Student: The target is a nucleotidyltransferase domain from Bacteroidales: MNRKELVKRLKYMIKSVAPNSQTILYGSEARGEAKQNSDIDILILVDKDTVSPMEEDVITAPIYDLEIETGTIISPIVMTRKAWEAAKRKTVFYYNVMKDGVLL

The starting antibody Fv, numbered sequentially along each chain, is: VH: EVQLVQSGAEVKKPGASVKVSCKASGYTSTKFTSHWVRQAPGQGLEWIGGIAAVNDNTKYRQKFQGRVTMTADTSTSTVYMELSSLRSEDTAVYYCARIINNDRSGVRIRALRVWGQGTLVTVSS VL: DVQVTQSPSSLSASVGDRVTITCRSSQSLLLNKRRIYRSWYLHKPGKAPQLLIYEVSNRLSGVPDRFSGSGSGTDFTLTISSLQPEDFATYYCMQLLALTVTFGQGTKVEIK

Structure prediction before any mutation:
């Protein structure tokens, strides 16, 4: 299973556990600059007012199982869409994700 | 019930290579990682490296980088560790161990749950 | 490489004693929100290591209830509530991150 297949598997797995979410690939993988040891960076936007640690764990647990299975470091960030939109025009992170990110 | 059976003891001279096998029985999934851990006389457990069966991705402890190669043959449920340029300090018992899905319950235990019996490798002139 | 420091390196105890062994990771748990998994092993000469506790506090099926694990932050502990004759062994903590395994140095539990 190559890295492109892994990203595709991540897309479908996240859609399964969080069907109303939006996933954005960013960082070196999104830019096509990833090396074999590079992290896979993903931003997961959920349509809720808040996300508890338990709700976050439901989403990230299967991601970490995939990390163990493949030996590839996967770095998820889970945010509400509201918190993400509030960061618009205010953070370097928001700008960089919007510049280079790939909607999955 | 999963069991790991390792190849037998080996006596090697300095500069030689050794290849140890580790075969699983009672398990048919490719969803495991396999790890090699050794214990030299009077020493603690030392992780050598690991391999992910699904994609053959490997990670080796820096100390062994360049001297170790791990491979997996999923058709026989067997993994191999080859250590080259042997020295007397490589004399140790070598264990294989696995992180696996439980095939009946689907519960993954995120730890080295299943261990082989160990393989004594002796390096002497 | 990540380091895991285990203490004490050895201890002497009697049957019935409460024993506590501690490991400390050099790696921050908050960095990148990565999931790090921690486990404890028993090892006797001439035998393969045995998993006791996985994911900090979960006892493997068949492990006696005198064994327990706990931890937070960078620290995690193994406790044996009442030491039995078969518990004299060397104990190792372990930290897992993806494919990378890091063992503590070990704690030899000896009869007093």
């Amino acid at each position: 299973m190559n890295r492109k297949e892994l990203v595709k598997r991540l897309k479908y797995m996240i859609k399964s556990v969080a069907p109303n979410s939006q996933t954005i690939l960013y960082g070196s993988e999104a830019r096509g600059e990833a090396k074999q040891n590079s992290d896979i960076d993903i931003l997961i936007l959920v349509d809720k007012d808040t996300v508890s640690p338990m709700e976050e764990d439901v989403i990230t647990a299967p991601i970490y199982d995939l990390e163990i299975e493949t030996g590839t470091i996967i770095s998820p960030i889970v945010m509400t869409r509201k918190a993400w939109e509030a960061a618009k025009r205010k953070t370097v992170f928001y700008y960089n994700v919007m510049k280079d990110g790939v909607l999955l | 019930e999963v069991q790991l059976v390792q190849s037998g003891a080996e006596v090697k001279k300095p500069g030689a290579s050794v290849k140890v096998s580790c075969k699983a029985s009672g398990y048919t999934s490719t969803k495991f990682t396999s790890h090699w851990v050794r214990q030299a006389p009077g020493q603690g457990l030392e992780w050598i490296g690991g391999i992910a069966a699904v994609n053959d991705n490997t990670k080796y402890r820096q100390k062994f980088q360049g001297r170790v190669t791990m491979t997996a043959d999923t058709s026989t449920s067997t993994v191999y560790m080859e250590l080259s340029s042997l020295r007397s300090e490589d004399t140790a018992v070598y264990y294989c161990a696995r992180i696996i899905n439980n095939d009946r319950s689907g519960v993954r235990i995120r730890a080295l749950r299943v261990w082989g019996q160990g393989t004594l490798v002796t390096v002497s002139s | 490489d990540v380091q895991v420091t285990q203490s004490p390196s050895s201890l002497s105890a009697s049957v019935g004693d409460r024993v506590t062994i501690t490991c400390r990771s050099s790696q921050s748990l908050l960095l990148n929100k990565r999931r790090i998994y921690r486990s404890w092993y028993l090892h006797k000469p001439g035998k393969a290591p045995q998993l006791l506790i996985y994911e900090v506090s979960n006892r493997l099926s068949g492990v006696p209830d005198r064994f327990s694990g706990s931890g937070s932050g960078t620290d995690f502990t193994l406790t044996i509530s009442s030491l039995q004759p078969e518990d004299f062994a060397t104990y190792y903590c372990m930290q897992l991150l993806a494919l990378t395994v890091t063992f503590g140095q070990g704690t030899k539990v000896e009869i007093k």

Tutor: All structures and binding effects here come from computation, not measurement.

Student: After heavy-chain Asn57 to Leu, light-chain Arg34 to Asn and light-chain Tyr37 to Phe together, how well does it bind?

Tutor: Probably less well, so the start remains the parent. In it, heavy-chain Asn57 hydrogen-bonds to the backbone of target Thr70 and Gly71, light-chain Arg34 grazes target Tyr64, and light-chain Tyr37 rests against target Ile68. The candidate cannot be placed reliably on the target. Leucine's side chain cannot make those hydrogen bonds, but no single mutation can be blamed.

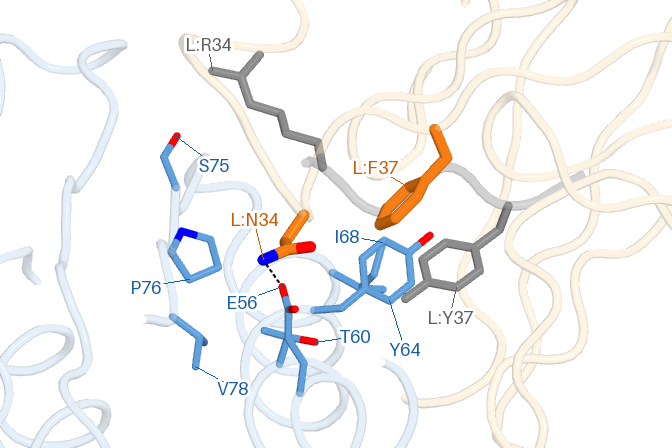
Light-chain Arg34 to Asn and Tyr37 to Phe, with old side chains gray, new ones orange, and target residues, including Tyr64 and Ile68, blue. The close-ups each come from a single predicted structure, whose polar contacts are dashed; the text counts only contacts that most of the models share.

Student: I'm thinking about light-chain Arg35 to Gln. Is it worth it?

Tutor: Not for binding; no change is expected, and the parent stays. Both side chains lie against target Tyr64, which suggests that this contact needs no positive charge. Heavy-chain Asn101 gains contacts with target Ile68 and the Asp65 backbone, without a net benefit.

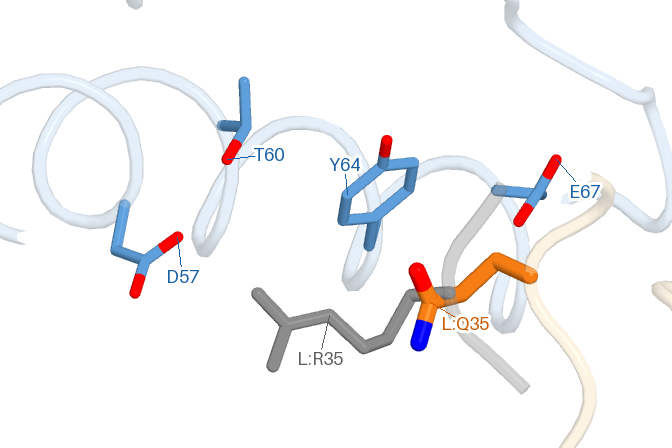
Light-chain Arg35 to Gln, near target Tyr64 and Glu67.

Student: Hypothetically, would heavy-chain Asn101 to Phe make binding worse or better?

Tutor: Better, by prediction, and this becomes the parent. The asparagine, in CDR-H3, has no consistent partner, whereas phenylalanine settles against target Glu69. Glutamate has a hydrocarbon stretch below its charged tip, and the ring plausibly covers it.

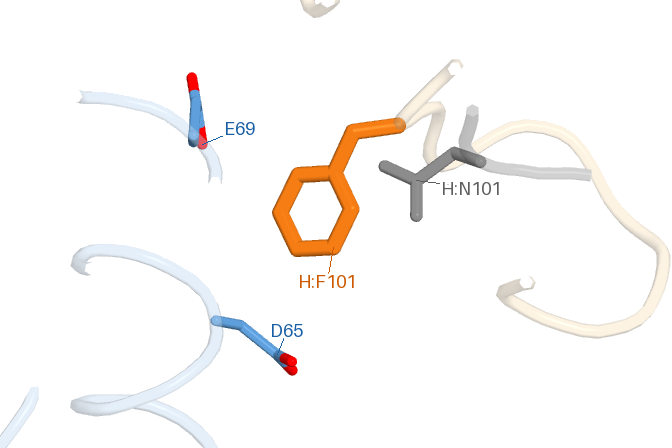
Heavy-chain Asn101 to Phe, beside target Asp65 and Glu69.

Student: Would light-chain Tyr37 to Phe alone make the binder better?

Tutor: Probably not; predicted binding looks unchanged, so tyrosine stays. Either ring in this CDR-L1 position meets target Ile68, which light-chain Leu96 now touches too. The hydroxyl seems to contribute little in this parent.

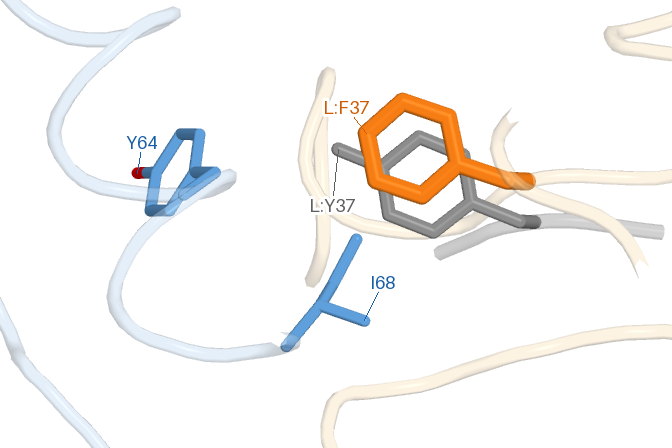
Light-chain Tyr37 to Phe, with target Tyr64 and Ile68.

Student: How well does it bind after heavy-chain Phe101 to Arg?

Tutor: Less well, the prediction says, so phenylalanine is kept. Arginine gives up the contact with target Glu69 and finds no stable replacement. Heavy-chain Arg108 forms a salt bridge to that glutamate instead, apparently without making up for the ring. An acidic neighbor does not automatically call for a basic side chain.

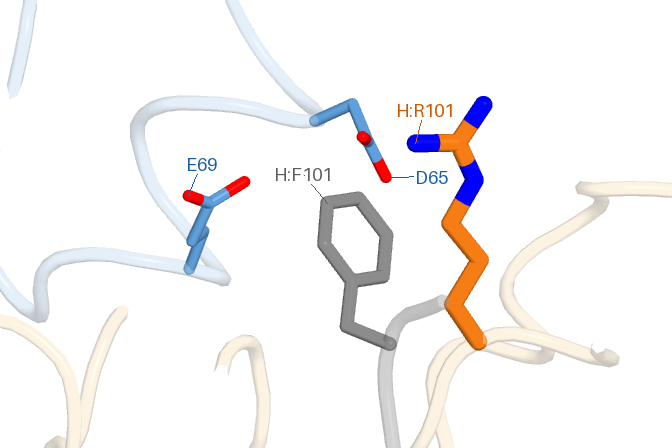
Heavy-chain Phe101 to Arg, beside target Asp65 and Glu69.

Student: Is heavy-chain Asn57 to Ser worth making?

Tutor: Probably not; binding is predicted to fall sharply, and the parent stands. This CDR-H2 asparagine hydrogen-bonds to the target backbone at Thr70 and Gly71, where a helix ends. Serine only brushes Thr70, and is probably too short to replace the amide.

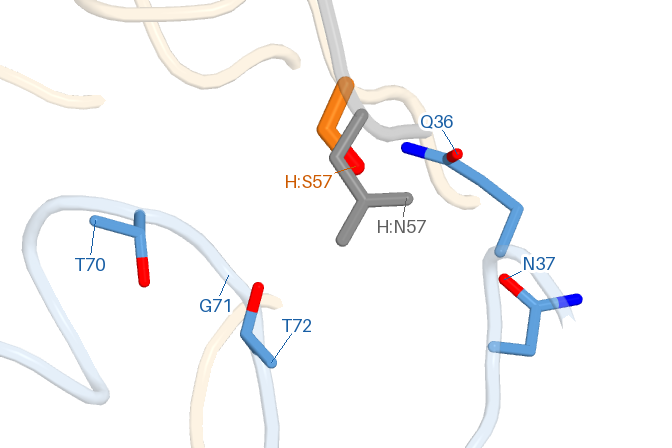
Heavy-chain Asn57 to Ser, near target Thr70, Gly71 and Thr72.

Student: Would light-chain Tyr37 to Leu weaken binding or strengthen it?

Tutor: It is predicted to strengthen it, and is carried forward. Leucine keeps the contact with target Ile68. Nearby, light-chain Asn32 and Arg34 now reach target Tyr64 and Ala61 respectively, while heavy-chain Arg110 leaves target Ile68. The smaller side chain may let CDR-L1 settle differently against the helix.

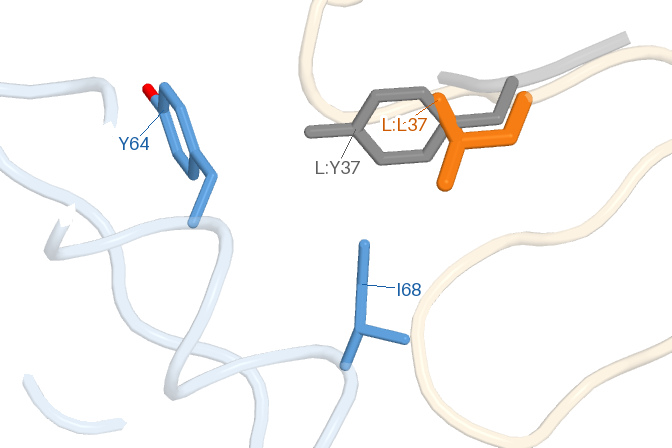
Light-chain Tyr37 to Leu, with target Tyr64 and Ile68.

Student: Would heavy-chain Arg108 to Ser improve the binder?

Tutor: Probably not; modelled binding looks worse, so arginine stays. In the parent, this CDR-H3 residue forms a salt bridge with target Asp65. Serine makes no lasting contact, and the loss of both reach and charge is the likely cost.

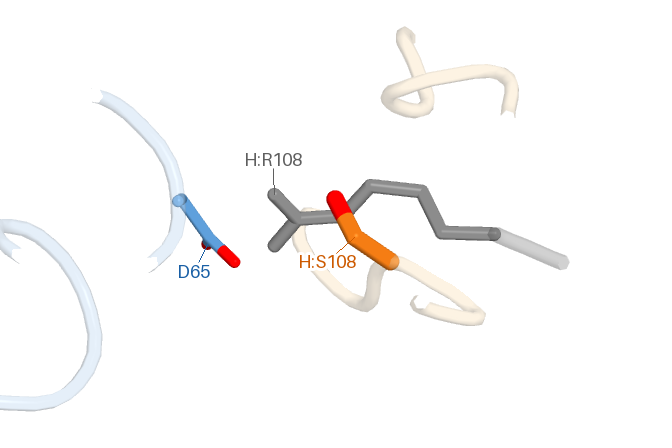
Heavy-chain Arg108 to Ser, beside target Asp65.

Student: After light-chain Asn32 to Ser, Arg34 to Lys and Leu97 to Phe, how well does the candidate bind?

Tutor: It is expected to bind better, and all three enter the parent. Serine still touches target Tyr64, and phenylalanine, in CDR-L3, takes over leucine's contact with target Ile73. Where arginine leans on target Ala61, lysine only skims Ala61 and Tyr64. These similar contacts don't explain the gain, and the credit cannot be divided.

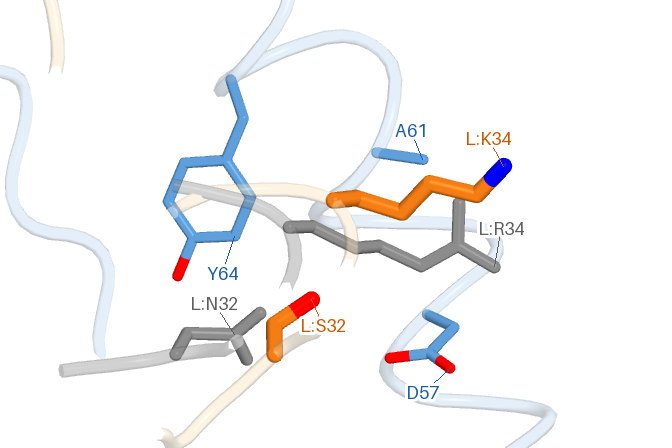
Light-chain Arg34 to Lys and Asn32 to Ser, near target Asp57, Ala61 and Tyr64.

Student: What about light-chain Ala98 to Leu? Worth it?

Tutor: Probably not; a large drop in binding is predicted, so alanine remains. It sits in CDR-L3 against target Glu67. Leucine keeps that contact and adds target Ile73, yet touching more need not mean fitting better. The space may be too tight for it.

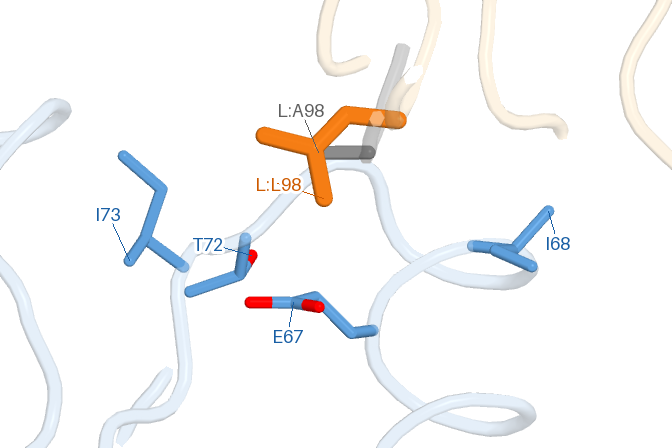
Light-chain Ala98 to Leu, with target Glu67, Ile68 and Ile73.

Student: Suppose the mutation is heavy-chain Asn57 to Tyr. Worse or better?

Tutor: Worse, as modelled, and the parent is unchanged. Tyrosine lies against target Gln36, Asn37 and Gly71, but the hydrogen bond to the backbone of target Thr70 is gone. Together with the serine result, this suggests that a well-placed amide matters more here than added surface.

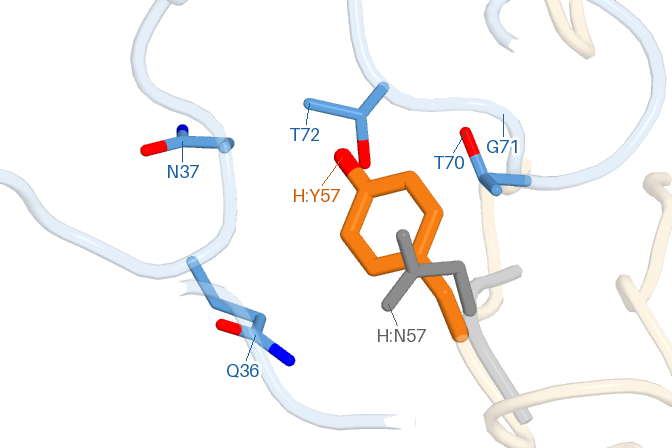
Heavy-chain Asn57 to Tyr, near target Gln36, Asn37, Thr70 and Gly71.

Student: Would light-chain Leu99 to Asn make it better?

Tutor: Probably not; predicted binding looks far worse, so leucine is retained. It rests on target Gly71, where the lack of a side chain lets a nonpolar group approach the backbone. Asparagine only grazes that area, and light-chain Arg35 and Ala98 both stop packing against target Glu67. Leucine may therefore help seat its neighbors too.

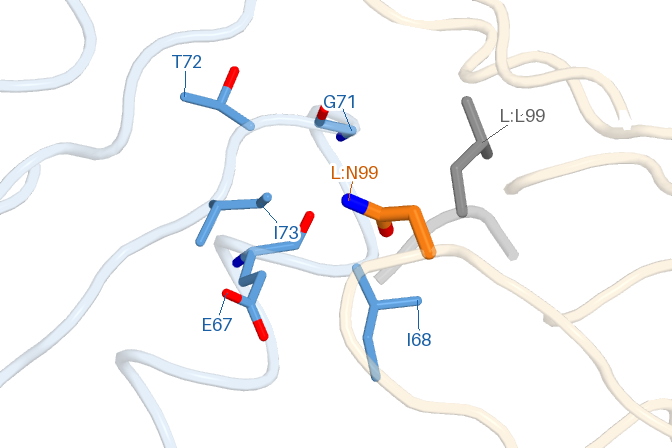
Light-chain Leu99 to Asn, with target Glu67, Ile68 and Gly71.

Student: After light-chain Leu37 to Tyr, how well does it bind?

Tutor: Better than before, by prediction, making this the parent. Tyrosine, like leucine, contacts target Ile68. Light-chain Lys34 gains a salt bridge with target Asp57, and heavy-chain Arg108 and Arg110 pack against target Asp65 and Ile68 respectively, though light-chain Arg35 loses its packing against target Glu67. The opposite mutation is favored in the earlier parent, so the preference seems to depend on the three light-chain mutations made in between.

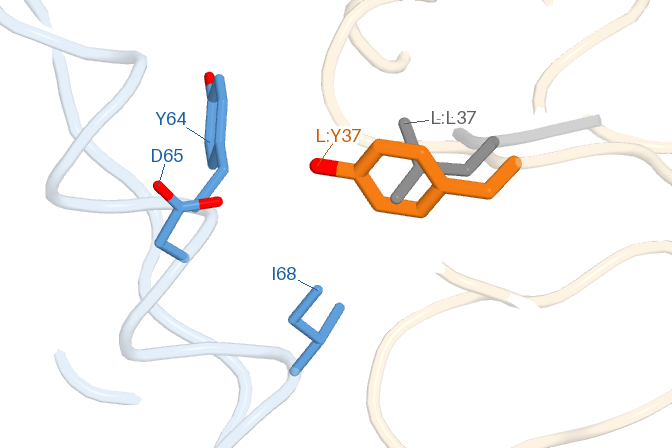
Light-chain Leu37 to Tyr, with target Tyr64, Asp65 and Ile68.

Student: Is light-chain Ala98 to Arg worthwhile?

Tutor: Probably not; binding is expected to fall steeply, and alanine stays. Arginine keeps the contact with target Glu67, adds a salt bridge to it and reaches target Ile73. However, light-chain Phe97 loses that isoleucine, and heavy-chain Asn57 trades its hydrogen bond to the target's Gly71 backbone for one to Thr72. As with leucine, bulk here seems to disturb the fit, even with a complementary charge.

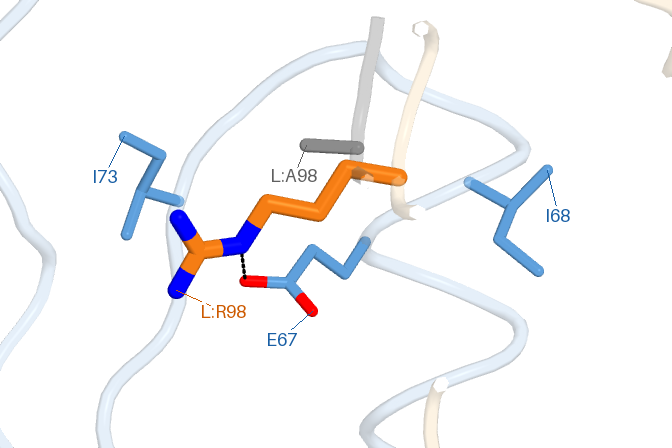
Light-chain Ala98 to Arg, near target Glu67, Ile68 and Ile73.

Student: Which candidate comes out best overall?

Tutor: The current parent: VH: EVQLVQSGAEVKKPGASVKVSCKASGYTSTKFTSHWVRQAPGQGLEWIGGIAAVNDNTKYRQKFQGRVTMTADTSTSTVYMELSSLRSEDTAVYYCARIIFNDRSGVRIRALRVWGQGTLVTVSS VL: DVQVTQSPSSLSASVGDRVTITCRSSQSLLLSKKRIYRSWYLHKPGKAPQLLIYEVSNRLSGVPDRFSGSGSGTDFTLTISSLQPEDFATYYCMQLFALTVTFGQGTKVEIK

It differs from the start by heavy-chain Asn101 to Phe and light-chain Asn32 to Ser, Arg34 to Lys and Leu97 to Phe. It is predicted to bind far better than the start, with a confidently modelled interface.

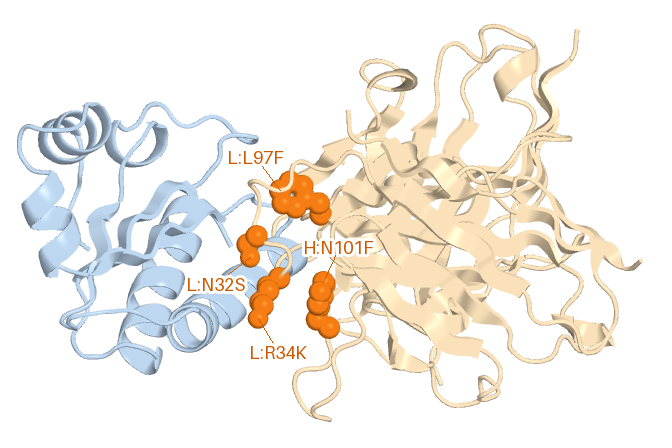
The whole final complex, with the target pale blue, the binder pale orange and side chains that differ from the start as orange spheres.

Student: So what does this target want from a binder?

Tutor: The predictions favor a close fit around the target's helix from Tyr64 to Thr70 and the loop that follows. On the heavy-chain side, that means an amide at 57 for the backbone of target Thr70 and Gly71, an aromatic ring at 101 against target Glu69, and arginines at 108 and 110 by target Asp65, though the case for 110 rests on contacts alone.

On the light-chain side, they favor small alanine at 98 against target Glu67, nonpolar leucine at 99 over target Gly71, and a hydrophobic group at 37 on target Ile68. Tyrosine is preferred to leucine there when light-chain Ser32, Lys34 and Phe97 are present.

They argue against replacing heavy-chain Asn57, putting arginine at heavy-chain 101, trimming heavy-chain Arg108 to serine, enlarging light-chain Ala98 or swapping light-chain Leu99 for polar asparagine. A new contact or salt bridge is not worth having if it unsettles the fit around it.